Designing a minibinder against a plant KOW domain-containing protein

The target was a KOW domain-containing protein from the Pentapetalae group of flowering plants, and the sequence used may be just one domain of it.

Target sequence: MPDILVNVHRTREESVGVIKEVLPDGSYRVALGSSGNGETISALSNEVEAVVPRKSDKIKIIGGELRGSTGKLIGVDGTDGIVKVDDTLDVKILDLVILVKLAQP

The starting design was a helical minibinder of 67 residues: SNYTPEEEREIELASLIKQLMVVLREMQRRARASAGKPLSEETKQEDRDLAAAAQRLTREIAAVEAQ

Backbone model:
Amino acid sequence: MPDILVNVHRTREESVGVIKEVLPDGSYRVALGSSGNGETISALSNEVEAVVPRKSDKIKIIGGELRGSTGKLIGVDGTDGIVKVDDTLDVKILDLVILVKLAQP
Amino acid sequence: SNYTPEEEREIELASLIKQLMVVLREMQRRARASAGKPLSEETKQEDRDLAAAAQRLTREIAAVEAQ
């Protein structure tokens, strides 16, 4: 779960952050900034929202048979994404709702 | 044309992505239609041909992105 990019809705300004840890109460430690280099805050689960991946993003698959795999989102059509999975040459159609954007180092 | 080189590349990428999506959806449709059934050698070859088309399109997309 670490390294997932999220929008944080904790203040009047929305900000972007990287999940670093899931706490036992279900809240998150979030390092602010798109690379997670900023201040670390605690956020409630209802204060974060996964960033919707776009074409060319690095992604993690969080559902289905390929759960846990990472890859690249090479195209989007409606609610479907074309994913090139990192560990294979396979290209798959996956529902965008099971994809999350990974932070870049 | 009235498009910049960057716009022409984006148009080509969109076309390739649509073509790849069509091939991948057909592969899925064929897999669902034949689930649990023995496959003829002809059907196996058709499935390999579709997979090869998907691989070619994936390589073409990568090549255009590298330009």

The target site consisted of the strand residues Ile74, Gly75, Val76, Asp77, Asp80, Ile82, Val91, Lys92 and Ile93, together with Lys55 in a loop. All structures and binding outcomes here were computer predictions, not measurements. Each variant carried one substitution in the binder and was compared with the baseline, meaning the best design up to that point.

1. Glu8Arg, in the first helix, left predicted affinity about where it was. The model could not place the starting design on the target with confidence, and reversing this charge did not change that, so there were no contacts to interpret. The starting design remained the baseline.

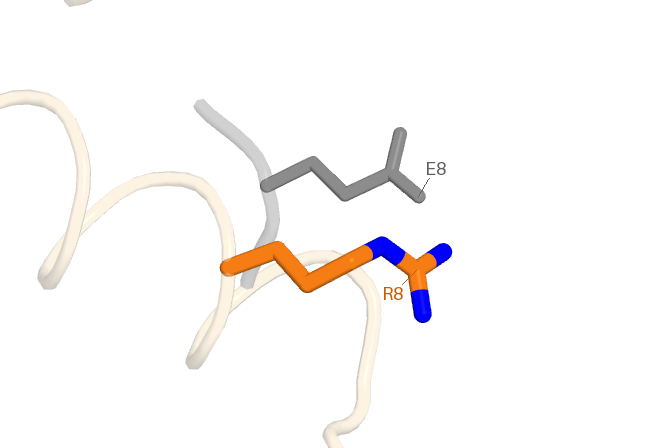
Glu8Arg, with the old side chain in gray and the new one in orange; target residues, blue in these close-ups, are too far away to appear here. In every panel, a dashed line is a polar contact in that particular model; the discussion ignores those that don't recur across predictions.

2. Leu13Ser, also in the first helix, increased predicted affinity. The binder now settled into a defined position, with Ser13 hydrogen bonding to the target's Lys55. A serine hydroxyl can accept a hydrogen bond from a lysine amino group, whereas leucine offers it no polar partner, which plausibly explains the gain. This variant became the baseline.

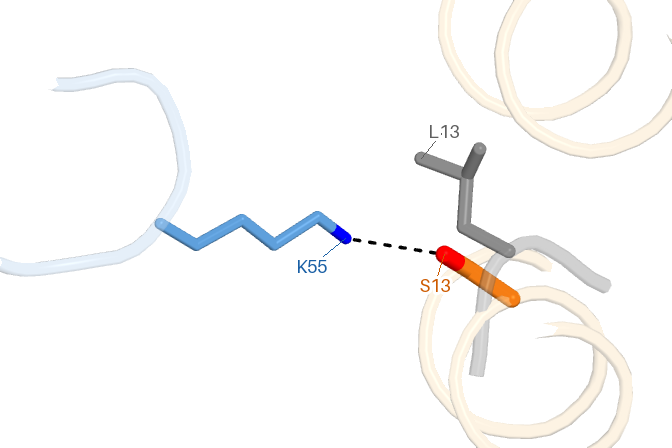
Leu13Ser, shown with the target's Lys55.

3. With Arg25Ile, predicted affinity decreased. In the baseline, Arg25 reached from the first helix to form salt bridges with the target's Asp77 and Asp80 while lying against Ile93. The isoleucine variant had no reliable binding pose. Isoleucine is hydrophobic enough to suit Ile93, but it has neither the reach nor the charge to pair with the aspartates.

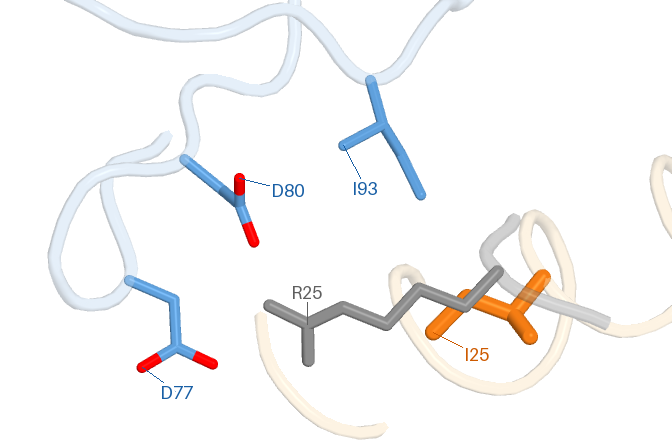
Arg25Ile beside the target's Asp77, Asp80 and Ile93.

4. Leu24Met was expected to hurt binding. Leu24, in the first helix, had rested on the target's Ile82 and Ile93, and with methionine the model no longer found a convincing complex. Both side chains are hydrophobic, so shape may have mattered, with the longer, more flexible methionine fitting this patch less snugly.

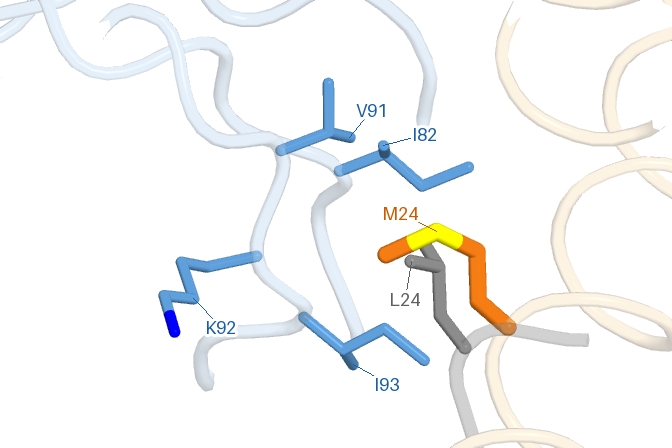
Leu24Met with Ile82, Val91, Lys92 and Ile93 of the target.

5. Leu20Val made no real difference to predicted binding. Valine kept the contact that leucine had made from the first helix to the target's Ile82, and the binder's Met21 picked up a contact with the target's Gly81. The position seemed to tolerate a smaller aliphatic side chain, but without a clear gain the baseline kept Leu20.

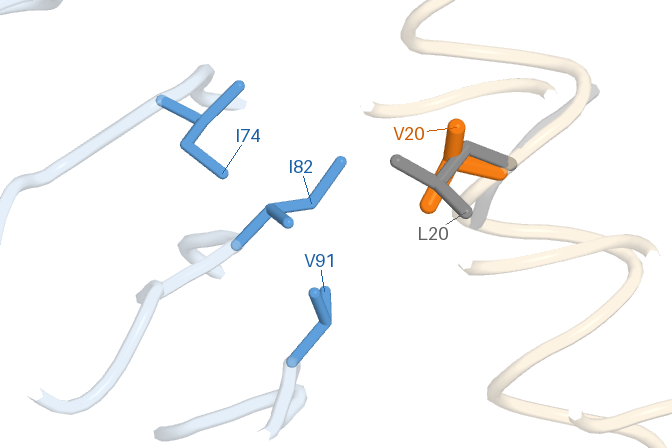
Leu20Val near the target's Ile74, Ile82 and Val91.

6. Arg25Ala lowered predicted affinity. Trimming the side chain to a methyl group removed what had paired with the target's Asp77 and Asp80 and covered Ile93, and the pose became uncertain. Alanine is small and sits well in helices, so the loss pointed to arginine's missing interactions more than to a clash.

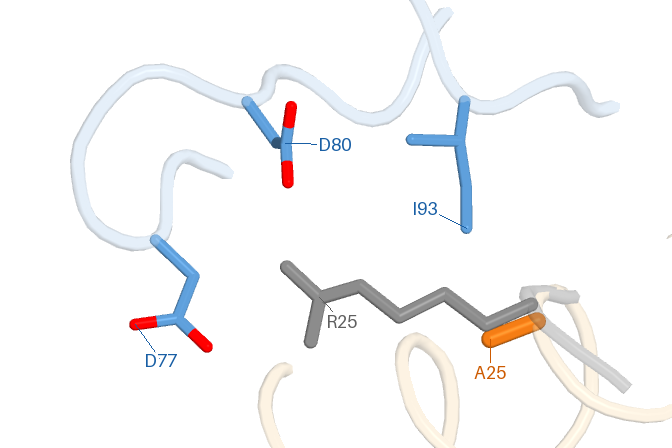
Arg25Ala, drawn with target residues Asp77, Asp80 and Ile93.

7. Arg25His was predicted to weaken binding. Arginine's salt bridges and packing again gave way to a complex that could not be modelled with confidence. Histidine is polar, but it is shorter and mostly uncharged at neutral pH. Taken with isoleucine and alanine, this suggested that the target's aspartates called for a long, positively charged partner.

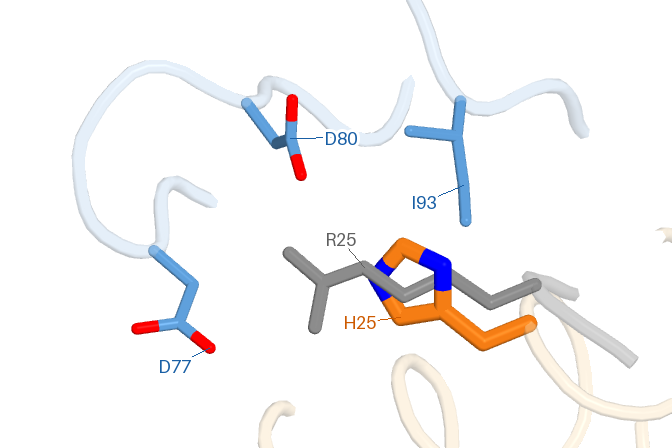
Arg25His alongside Asp77, Asp80 and Ile93 on the target.

8. For Thr58Ile, in the second helix, predicted affinity was essentially unchanged. Threonine had only grazed the target's Ile74 and Val91, whereas isoleucine packed properly against Val91. Meanwhile the binder's Arg25 lost its contact with the target's Ile93, so one change may have offset the other. Thr58 stayed in the baseline.

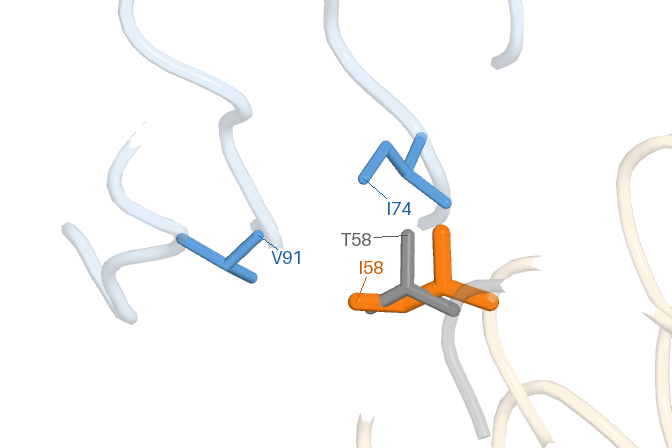
Thr58Ile with the target's Ile74 and Val91.

9. Thr58Asn decreased predicted affinity. Threonine's light contact with the target's Ile74 and Val91 was replaced by no dependable pose at all. Threonine and isoleucine are both beta-branched and can present a methyl group to this nonpolar surface, while asparagine presents a polar amide. That could explain why so slight a contact was sensitive to the change.

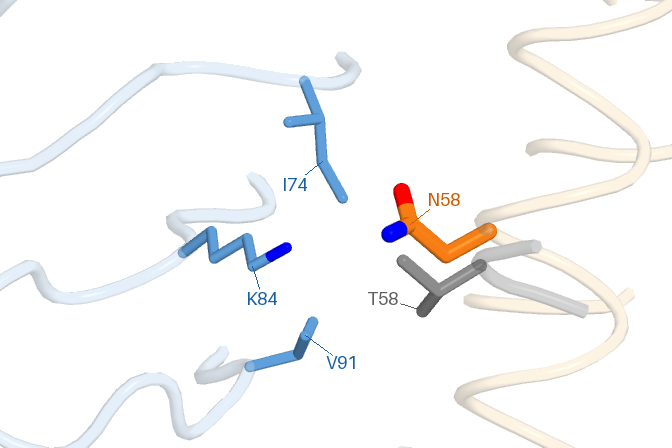
Thr58Asn among target residues Ile74, Lys84 and Val91.

10. Glu65Asp, near the end of the second helix, was expected to help binding. Glutamate had both leaned on the target's Lys55 and formed a salt bridge with it, and aspartate kept only the salt bridge. The contacts alone did not explain the gain, although a shorter acid might hold the charge pair with less loss of flexibility. Asp65 joined Ser13 in the new baseline.

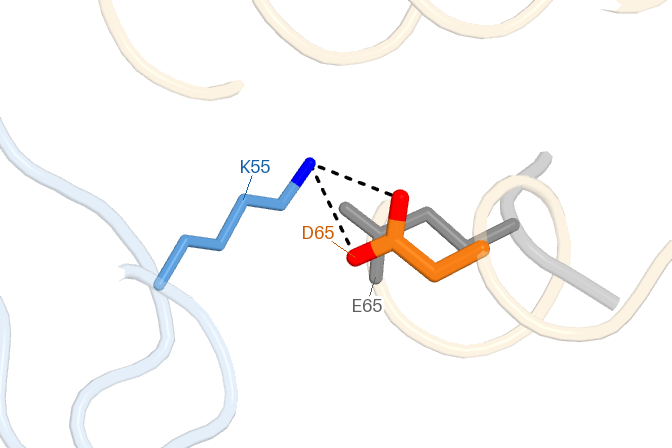
Glu65Asp next to the target's Lys55.

11. Pro38Glu had a roughly neutral effect on predicted affinity. This position lay in the loop between the binder's helices, and neither residue made lasting contact with the target. The added charge apparently had nothing to engage, and the substitution was not kept.

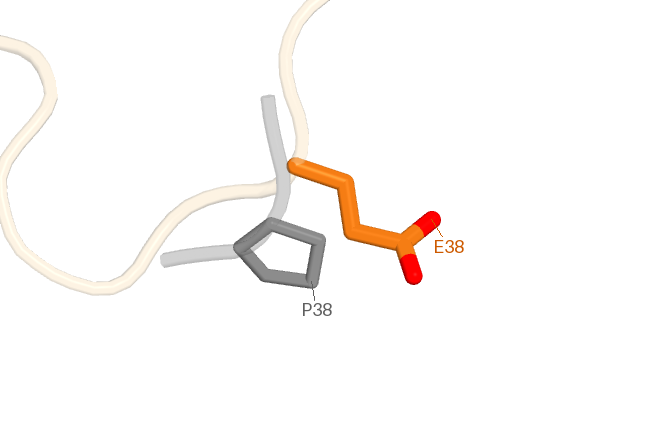
Pro38Glu, with no target residue near enough to draw.

12. Asp65Asn caused a large decrease in predicted affinity. The salt bridge to the target's Lys55 disappeared, and asparagine merely brushed Lys55 and Ser56. The binder's Glu10 paired with Lys55 instead, while its Ile17 lost contact with that lysine. Since asparagine is nearly the same size as aspartate, the negative charge at position 65 looked important, and the bridge from Glu10 did not make up for it.

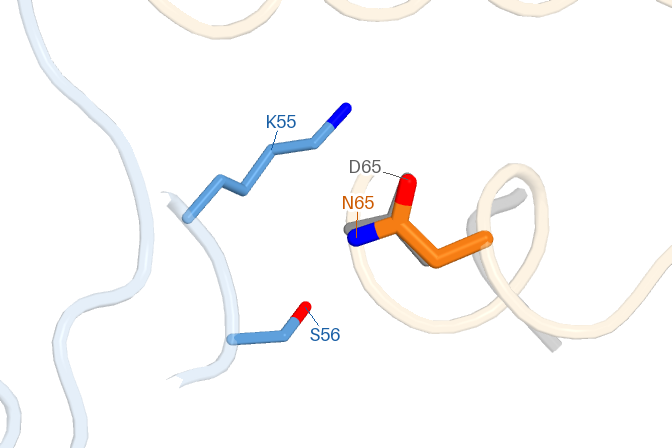
Asp65Asn with Lys55 and Ser56 of the target.

13. Predicted affinity fell sharply with Leu24Phe. In this baseline, Leu24 nestled against the target's Ile82, Val91 and Ile93, but the phenylalanine variant could not be placed reliably. A broad, rigid ring was probably too bulky for the space. As with methionine, hydrophobicity alone did not seem enough to replace leucine.

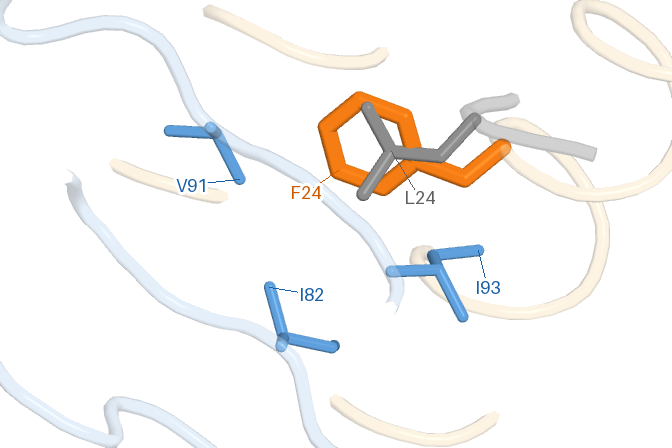
Leu24Phe against the target's Ile82, Val91 and Ile93.

14. Ile17Leu, in the first helix, was expected to hurt. Isoleucine had packed against the target's Lys55 and Gly75. Leucine kept Gly75 but traded Lys55 for Ile82, and the binder's Leu20 and Leu24 both lost their contacts with Ile82. Moving the side chain's branch point by one carbon appeared to disturb the packing further along the helix.

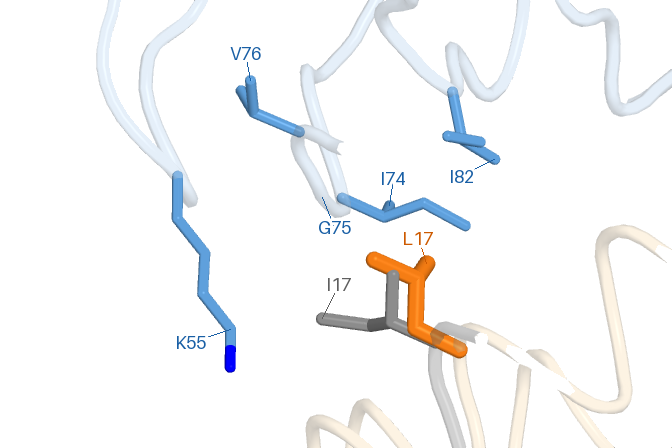
Ile17Leu with target residues Lys55, Ile74, Gly75, Val76 and Ile82.

15. Ser13Leu, which restored the starting residue, decreased predicted affinity by a wide margin. Serine's hydrogen bond to the target's Lys55 was lost, and leucine made only glancing contact with the lysine. This supported the interpretation of variant 2 and suggested that the small polar side chain still mattered with Asp65 present.

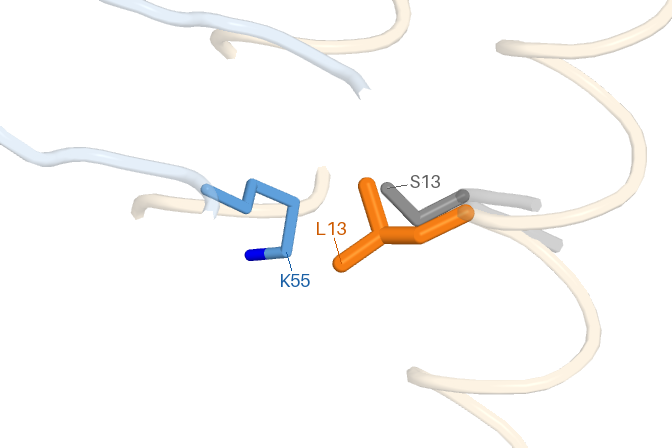
Ser13Leu beside Lys55 of the target.

16. Met21Ala, in the first helix, raised predicted affinity. Methionine had touched the target's Asp77, Asp80, Ile82 and Ile93, while alanine touched only Asp77. However, the binder's Gln28 gained a hydrogen bond to the backbone of Ile93. Methionine may have been crowding the interface, so that removing its bulk let the helix seat better. Ala21 was carried into the baseline.

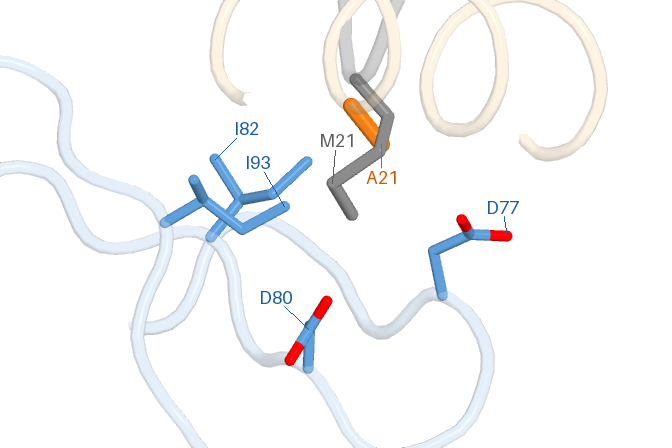
Met21Ala with the target's Asp77, Asp80, Ile82 and Ile93.

17. Gln55His, in the binder's second helix, neither helped nor hurt predicted binding appreciably. Glutamine had just skimmed the target's Val91, and histidine made no consistent contact. This position at the edge of the interface seemed to contribute little, and the baseline retained glutamine.

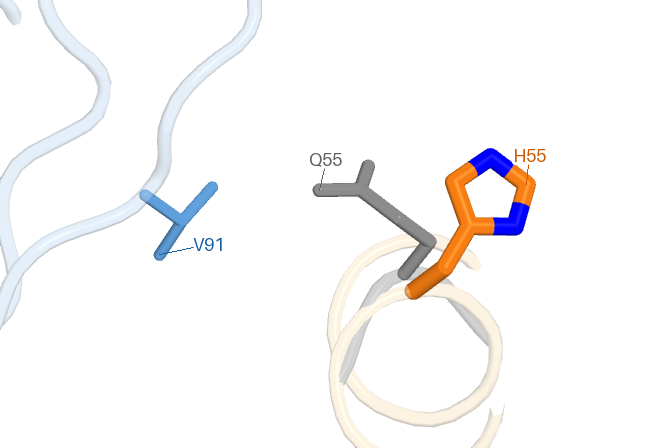
The binder's Gln55His near the target's Val91.

The best design overall was variant 16, which combined Leu13Ser, Glu65Asp and Met21Ala. Its predicted binding was far better than that of the starting design, and its interface was modelled with confidence.

Final sequence: SNYTPEEEREIESASLIKQLAVVLREMQRRARASAGKPLSEETKQEDRDLAAAAQRLTREIAAVDAQ

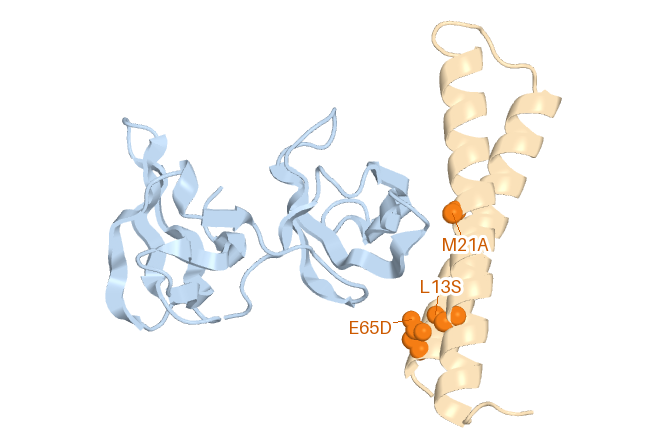
The final complex, with the target in pale blue, the binder in pale orange and side chains that differ from the start as orange spheres.

Overall, the predictions favored a closely fitted hydrophobic center with charge pairs on either side. At the target's Lys55, they favored a small hydrogen-bonding residue at binder position 13 and an acid at 65, preferably aspartate. At the target's Asp77 and Asp80, they favored arginine at 25. The binder's Lys18 also formed a salt bridge with Asp77, though that position was never varied.

In the center, the preferred binder residues were isoleucine at 17 over the target's Lys55 and Gly75, leucine or valine at 20 on Ile82, and leucine at 24 against Ile82, Val91 and Ile93. Threonine or isoleucine at 58 suited the target's Val91, and the binder's Ile61, also never varied, covered Ile74. A small residue at 21 was favored, and came with Gln28 reaching the backbone of the target's Ile93.

The predictions argued against removing the charge at binder positions 25 or 65, placing bulky hydrophobic residues at 13 or 21, putting an amide at 58, and treating hydrophobic side chains as interchangeable at 17 or 24.